Scientist: The target is a bacterial acid sugar phosphatase: MRPLAEIRCFLLDLDGTVYLGDRLIPGAREFIDALRRLGRRYCFLTNNSSRSKAAYVDKLTRLGIAVEPGQVMTSGEATALYLKARQPGARIFLLGTEDLAREFVQHGFALVDKAGQPDWVVLGFDTTLTYQKLWDACDLIRQGVGYIATHPDFNCPLPGGRYMPDAGAIIAFIEASTGHRPKVIGKPNAEIIEAALALTQTPPGYSAMVGDRLYTDVAMARRAGLVSVLVLSGETRAEDLAGTPDRPDYVFPSVRELGLALERESRGEQGGEKCAGNGSGK

The starting design is an 89-residue minibinder: GMTEKELVEKLQEAAFEVRIRLLQMQAESFELFEALKAKAKKKGDKKAEKLVEEVQAKMNAAYFQLMVEISDIMDKLEELKEEIEKEEN

Folding the sequences together gives this model.
């Protein structure tokens, strides 16, 4: 396990780690300021493929977080980067919003309808979904066209405990009709991590994944060879750590405490190996 | 000799080992690039700094390309294994 002071890049989940809804988690701004002072890289990750990275940069900026477009990785962009490496210039039948469509075109892909003989069906969080899009996608998938989805989430939370059906629900629809499942890029899969690390120019062994979800964020970090940092400011409670097979390398109440620990270690004070595999809300 | 399933499993092991070696190479090259950048910065050699960063970026892009190819290979090997198991049922 790498000490905090030796970590060069921090991959950061958004909801439950940096903000909740439209409000920052207390200390998030100070944490990002500390990363900048110490010359550490950071990149924000999100599974939501319905909006461009520009929308997330705007939101984070409005909340007072220093961020550039090169410091955000959406599952939509990660999917485009994956396909660009595998088959540049491929013809894409897209189940996605106009924002996602624009992003694929910017990465050199041709967007086509079913008659355009697509190489890939790409499924995102398509708030513009129609029955005809689903029918066409199912036909293409049955014919053996490649099938990839930006992320697996069934629901996108809304205020008041409500939900929007997300890409995972659409995956289930298509599976029920075709019997086929897509390759999935976004969390908890390693491909989004690999895209973010390529963007930040830092290998997994010098990078940390910081998130609030034990099974998703911590497990993903371990499989991808990253330092895993769990924060208790979101979904996971301290009592959930007992007996988990996915033990985080570090546990903090929030990114505020992570930032303070990082600054202490960087001054040469005693370090962050003391919590290896022993999760508590310190 | 080996059954079809055992042959696929050996190939899965080989693909996984390639992934592990790529992760090791990424970490090793990172350390070398950081050392070169530190030396160039201490001397104030901006041209060397920029060249090291350019080479590092190209090398990291190559690692990403290879990780994508390994991911595809592992997916296809799992699909092959499932096809073999379906024929047994």
């Amino acid at each position: 396990m790498r000490p905090l002071a030796e970590i060069r890049c921090f991959l950061l989940d958004l909801d439950g780690t940096v903000y909740l809804g439209d409000r920052l988690i207390p200390g998030a701004r100070e944490f990002i300021d500390a990363l900048r002072r110490l010359g550490r890289r950071y990149c924000f990750l999100t599974n939501n493929s319905s909006r461009s990275k520009a929308a997330y940069v705007d939101k984070l900026t409005r909340l007072g977080i220093a961020v550039e477009p090169g410091q955000v990785m959406t599952s939509g962009e990660a999917t485009a980067l994956y396909l660009k490496a595998r088959q540049p210039g491929a013809r894409i039948f897209l189940l996605g919003t106009e924002d996602l469509a624009r992003e694929f075109v910017q990465h050199g892909f041709a967007l086509v309808d079913k008659a355009g003989q697509p190489d890939w069906v790409v499924l995102g969080f398509d708030t513009t979904l129609t029955y005809q899009k689903l029918w066409d996608a199912c036909d293409l998938i049955r014919q053996g066209v490649g099938y990839i989805a930006t992320h697996p989430d069934f629901n996108c939370p809304l205020p008041g405990g409500r939900y929007m059906p997300d890409a995972g629900a659409i995956i289930a629809f298509i599976e029920a009709s075709t019997g086929h499942r897509p390759k999935v890029i976004g969390k908890p899969n390693a491909e989004i991590i690999e895209a973010a690390l390529a963007l930040t120019q830092t290998p997994p062994g010098y990078s940390a994944m910081v998130g609030d979800r034990l099974y998703t964020d911590v497990a993903m970090a371990r499989r991808a060879g990253l330092v895993s940092v769990l924060v208790l400011s979101g979904e996971t409670r301290a009592e959930d750590l007992a007996g988990t097979p996915d033990r985080p390398d570090y546990v903090f109440p929030s990114v505020r405490e992570l930032g303070l620990a990082l600054e202490r270690e960087s001054r040469g004070e005693q370090g962050g190996e003391k919590c290896a595999g022993n999760g508590s809300g310190k | 000799g080996m059954t079809e399933k055992e042959l696929v499993e050996k190939l899965q092991e080989a693909a996984f080992e390639v992934r592990i070696r790529l992760l090791q190479m990424q970490a090793e090259s990172f350390e070398l690039f950081e050392a070169l950048k530190a030396k160039a910065k201490k001397k104030g050699d901006k041209k060397a700094e920029k060249l090291v960063e350019e080479v590092q970026a190209k090398m990291n892009a190559a690692y990403f390309q290879l990780m994508v190819e390994i991911s595809d290979i592992m997916d296809k090997l799992e699909e092959l294994k499932e096809e073999i198991e379906k024929e047994e049922n």

Where do they meet?

Colleague: Binder helix 1 lies along a target loop carrying P203, P204 and Y206. Helix 2 sets F64 against the target's L81, A85, A195 and A198, with charged target residues R86, K183, E191 and E194 nearby. All structures and binding changes here come from a computational model, not from measurement.

Scientist: Call the best design so far the parent. Binder R19 forms a salt bridge with target E194, and E31 hydrogen-bonds to target Y206. Does R19→I + E31→F improve binding?

Colleague: No, it is a large predicted regression, with no reliable pose. Both polar links become impossible, and either loss could be responsible.

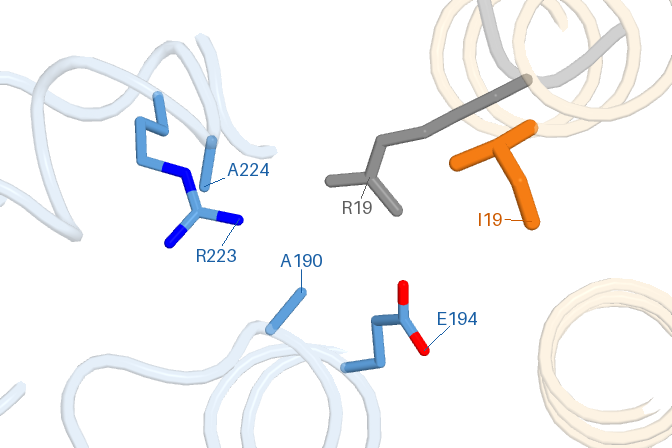
R19→I near target E194 and R223, with the old side chain gray, the new one orange and target residues blue. In every panel, a dashed line is a polar contact in that particular model; the description keeps to bonds found in a majority of the models.

Scientist: Binder S71 hydrogen-bonds to target K183 and E191. Is R19→Y + S71→I, which also replaces the arginine facing E194, stronger, weaker or unchanged?

Colleague: Much weaker in the prediction, with no dependable placement. Tyrosine lacks arginine's charge and isoleucine lacks serine's hydroxyl, so the target's charged groups probably lose partners.

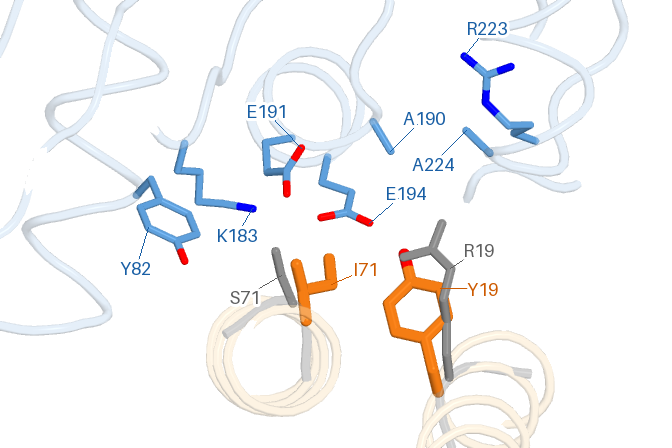
R19→Y + S71→I laid onto the parent's pose, near target K183, E191 and E194.

Scientist: How does L23→E + Q26→L + D72→E rank? Binder L23 rests on target P204, Q26 grazes P203 and P204, and D72 pairs with R86.

Colleague: Far below the parent, as modelled, and its position is uncertain. Glutamate at 23 might be repelled by target E194, but the swaps cannot be separated.

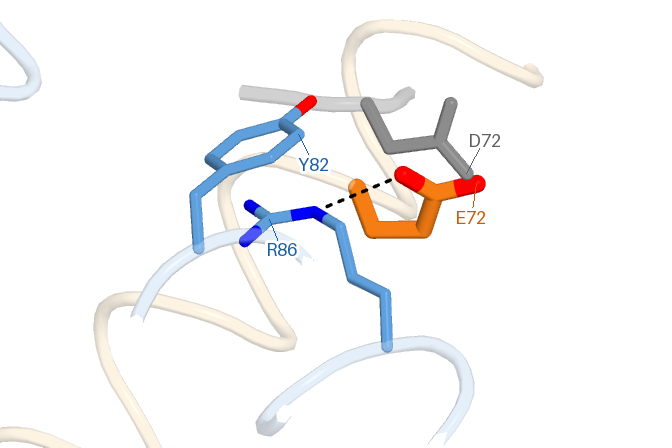
D72→E beside target Y82 and R86.

Scientist: Binder N60 hydrogen-bonds to target Q201. Does N60→Q disrupt association?

Colleague: Yes, predicted binding weakens. Glutamine still touches Q201 but loses the hydrogen bond, perhaps because its extra carbon puts the amide out of register.

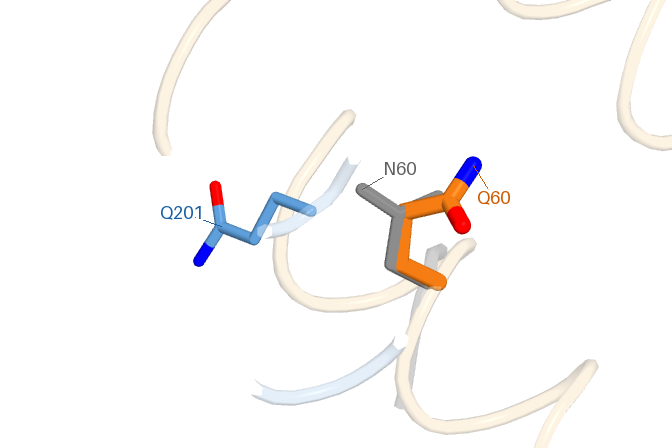
N60→Q beside target Q201.

Scientist: Binder Q65 hydrogen-bonds to the backbone of target A85. How would you classify L23→I + Q65→L + D72→L, which also changes the residues meeting P204 and R86?

Colleague: Strongly affinity-reducing, by prediction, with no credible pose. Leucines can supply neither the hydrogen bond nor the salt bridge, which may explain it.

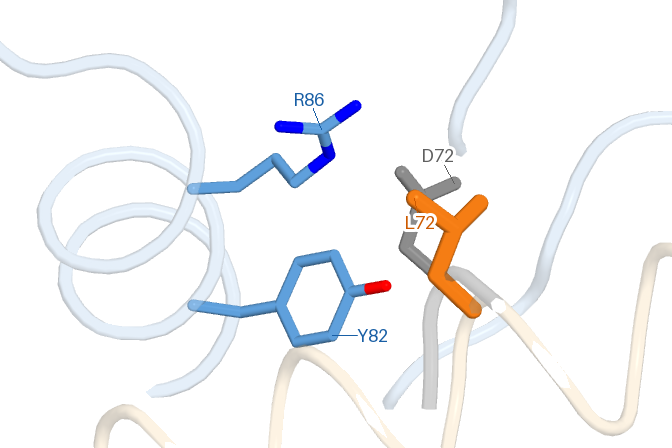
D72→L beside target Y82 and R86.

Scientist: Does N60→M + F64→Q raise, lower or preserve binding? Binder N60 bonds to target Q201, and F64 fills the patch around A195.

Colleague: It sharply lowers computed binding, and the complex is poorly defined. Trading an aromatic ring for an amide on a largely nonpolar patch is plausibly costly, though the Q201 bond goes too.

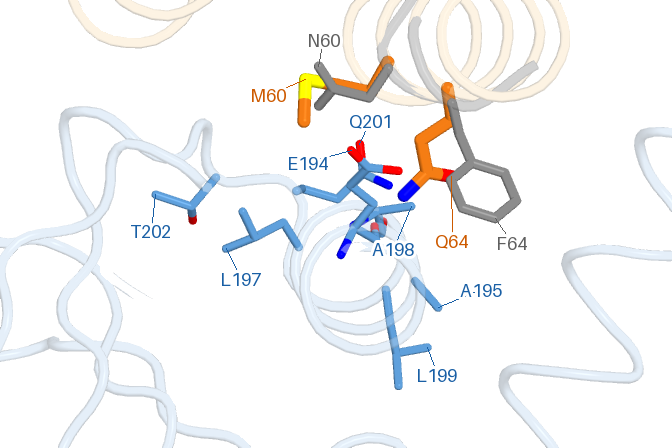
N60→M + F64→Q laid onto the parent's pose, near target A195, A198 and Q201.

Scientist: Binder Q26 only brushes target P203 and P204. Is Q26→M an improvement?

Colleague: Yes, a large predicted one, and it becomes the parent. Methionine settles against target L197, Q201, T202 and P203; its flexible, nonpolar chain likely fills space glutamine used poorly. Binder R19 also gains a salt bridge with E191, and A27 now meets P203.

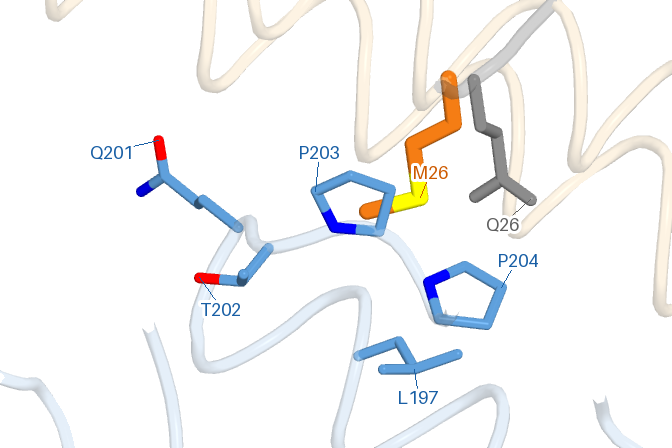
Q26→M among target L197, Q201, T202, P203 and P204.

Scientist: Binder E6 has no lasting target contact. Is E6→K stronger, weaker or unchanged?

Colleague: Essentially unchanged in the model, so the parent stays. Lysine finds no partner either, presumably being too far away for the charge reversal to matter.

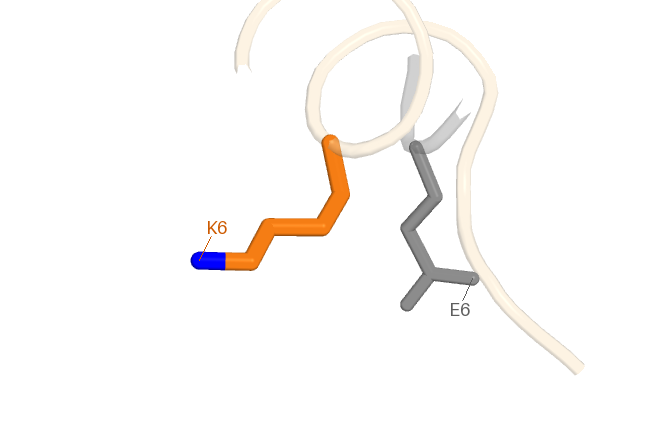
E6→K, with no target residue close enough to draw.

Scientist: Where does A57→S + N60→Q + E69→I rank? Binder A57 skims target Q201, N60 lies against it, and E69 skims A85.

Colleague: Far below the parent in predicted binding, without a trustworthy pose. N60→Q was unfavorable alone and may contribute, but the old contacts do not explain so large a drop.

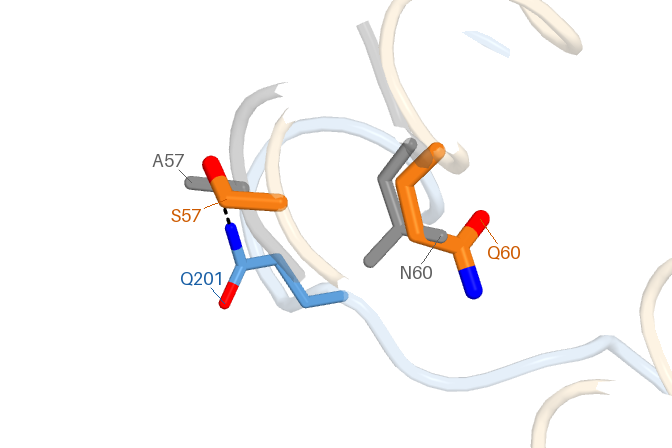
A57→S and N60→Q near target Q201.

Scientist: Does L23→W + Q65→D + M67→F disrupt association? Those binder residues meet target P204, A85 and E194, respectively.

Colleague: Yes, severely, according to the model, which cannot place the binder with confidence. The larger rings may crowd the region around E194, and aspartate may fail to replace glutamine's backbone bond.

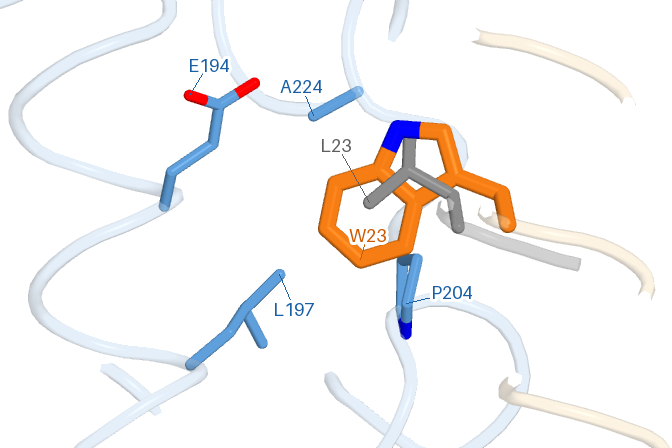
L23→W near target E194, L197, P204 and A224.

Scientist: Binder A27 sits against target P203. How does A27→N classify?

Colleague: Strongly affinity-reducing in this parent's prediction, with no settled pose. A larger, polar side chain may not fit beside the loop as these helices sit.

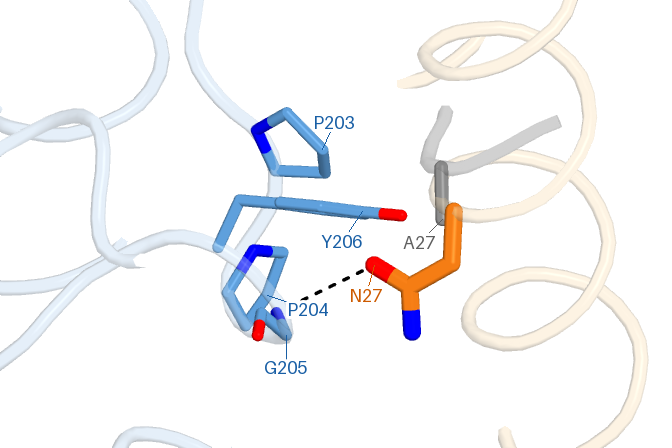
A27→N beside the target loop from P203 to Y206.

Scientist: Binder Q56 lightly touches target Q201, and Q65 bonds to the A85 backbone. What does Q56→S + Q65→V do to binding?

Colleague: It lowers predicted binding. Serine loses touch with the target, and valine keeps contact with A85 but cannot make the hydrogen bond, a likely cost. Contacts shift elsewhere too: binder R19 gives up E191 and bonds to the R223 backbone, while M26 trades L197 and T202 for P204.

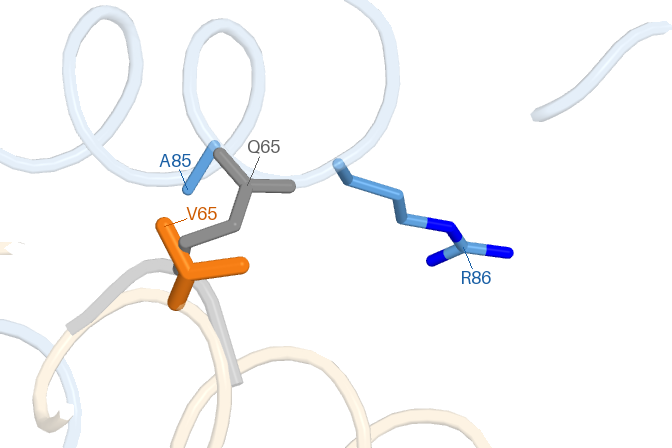
Q65→V beside target A85 and R86.

Scientist: Does L23→Y + A57→I + E79→K improve binding? Binder L23 leans on target P204, A57 grazes Q201, and E79 has no steady partner.

Colleague: Yes, the prediction improves, making this the parent. Tyrosine hydrogen-bonds to target E194 and lies against it, P204 and A224. Isoleucine contacts Q201, lysine stays unengaged, and binder S71 nestles closer to E191. Tyrosine's ring and hydroxyl seem suited to that mixed surface, though this variant cannot assign the credit.

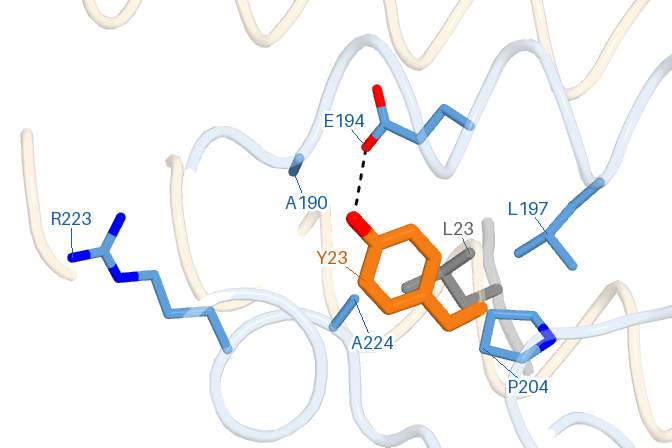
L23→Y among target E194, P204 and A224.

Scientist: Binder I20 just reaches target R223, and A27 now touches P203 and Y206. Is I20→Q + A27→N stronger, weaker or unchanged?

Colleague: Stronger, as computed, and both swaps are carried forward. Asparagine hydrogen-bonds to the backbone of target G205, binder M26 gains contact with P204, and Q20 remains marginal. Since A27→N alone fared badly earlier, its effect probably depends on context, whether Q20 or the swaps inherited since.

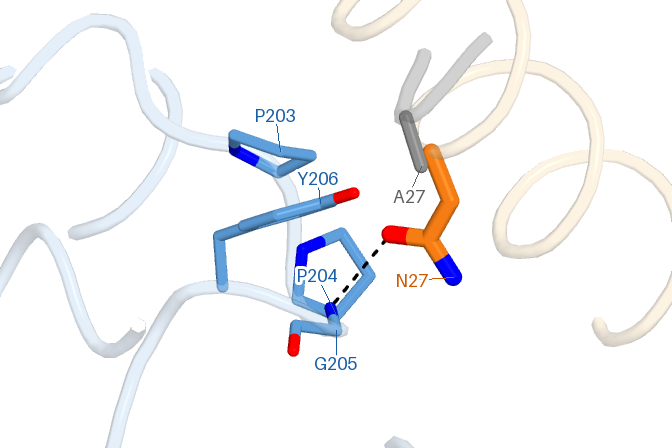
A27→N beside target P203, P204, G205 and Y206.

Scientist: In this parent, binder I57 makes only glancing contact with target Q201. How does I57→L rank?

Colleague: About level in the prediction, so isoleucine stays. Leucine rests against Q201, but exchanging similar nonpolar chains at the rim apparently matters little.

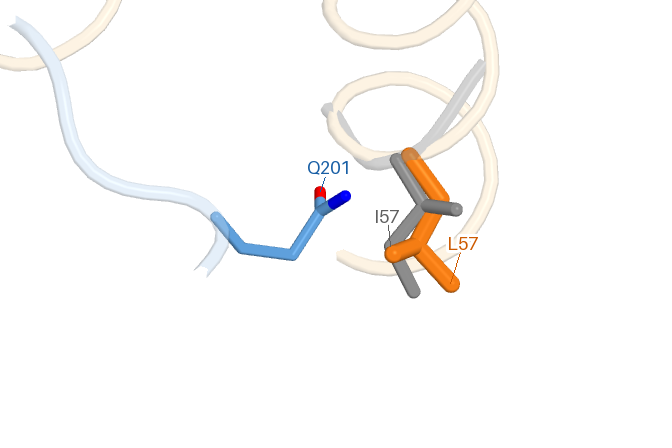
I57→L beside target Q201.

Scientist: Binder Y23 bonds to target E194 and touches P204 and A224. Does Y23→T disrupt association?

Colleague: Yes, predicted binding falls steeply. Threonine keeps only P204, its hydroxyl presumably too close to the backbone to reach E194. Helix 2 shifts as well: binder F64 leaves target L81, A85 and E194 for L197, while V68's backbone bonds to R86 and D75 bonds to Y82. Tyrosine may therefore help hold the whole pose.

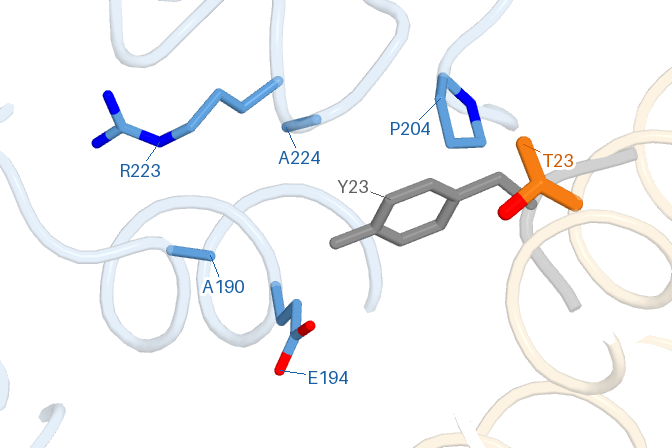
Y23→T near target E194, P204 and A224.

Scientist: Which design comes out best overall?

Colleague: The one carrying I20→Q + L23→Y + Q26→M + A27→N + A57→I + E79→K. Its predicted binding is far better than the start's, and its modelled interface is confident.

Its sequence is: GMTEKELVEKLQEAAFEVRQRLYQMMNESFELFEALKAKAKKKGDKKAEKLVEEVQIKMNAAYFQLMVEISDIMDKLEKLKEEIEKEEN

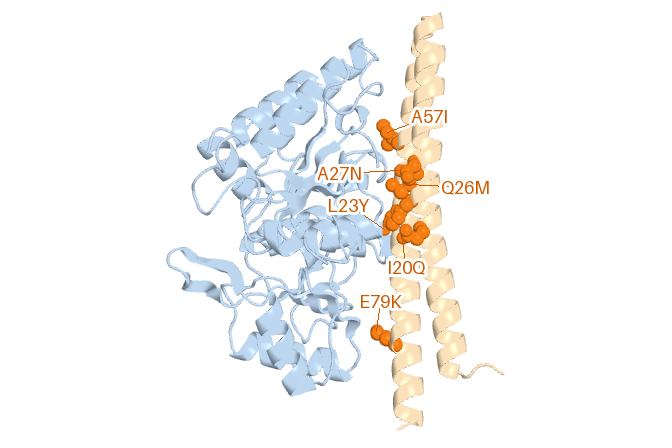
The final complex, with the target pale blue, the binder pale orange and side chains that differ from the start as orange spheres.

Scientist: So what does this target want from a binder?

Colleague: On helix 1, the predictions favor methionine at 26 against the target's prolines and tyrosine at 23 reaching E194; single swaps support both. Asparagine at 27 can bond to the G205 backbone, but is favored only in the later setting. The best design also has R19 pairing with target E191 and E194, F30 against P203 and Y206, E31 bonding to Y206, and E34 pairing with R8.

On helix 2, they favor asparagine over glutamine at 60, facing target Q201. Aromatic F64 and nonpolar V68 cover the patch around A85, and M67 rests on E194. Around them, Q65 bonds to the A85 backbone, S71 to K183 and E191, and acidic D72 and D75 pair with R86 and K183. These contacts look worth keeping, though none was changed alone.

Binder position 6 tolerates a charge reversal, and 57 takes isoleucine or leucine. The predictions argue against shrinking Y23 to threonine, and against combinations that replace bonded polar side chains with nonpolar ones or make F64 polar.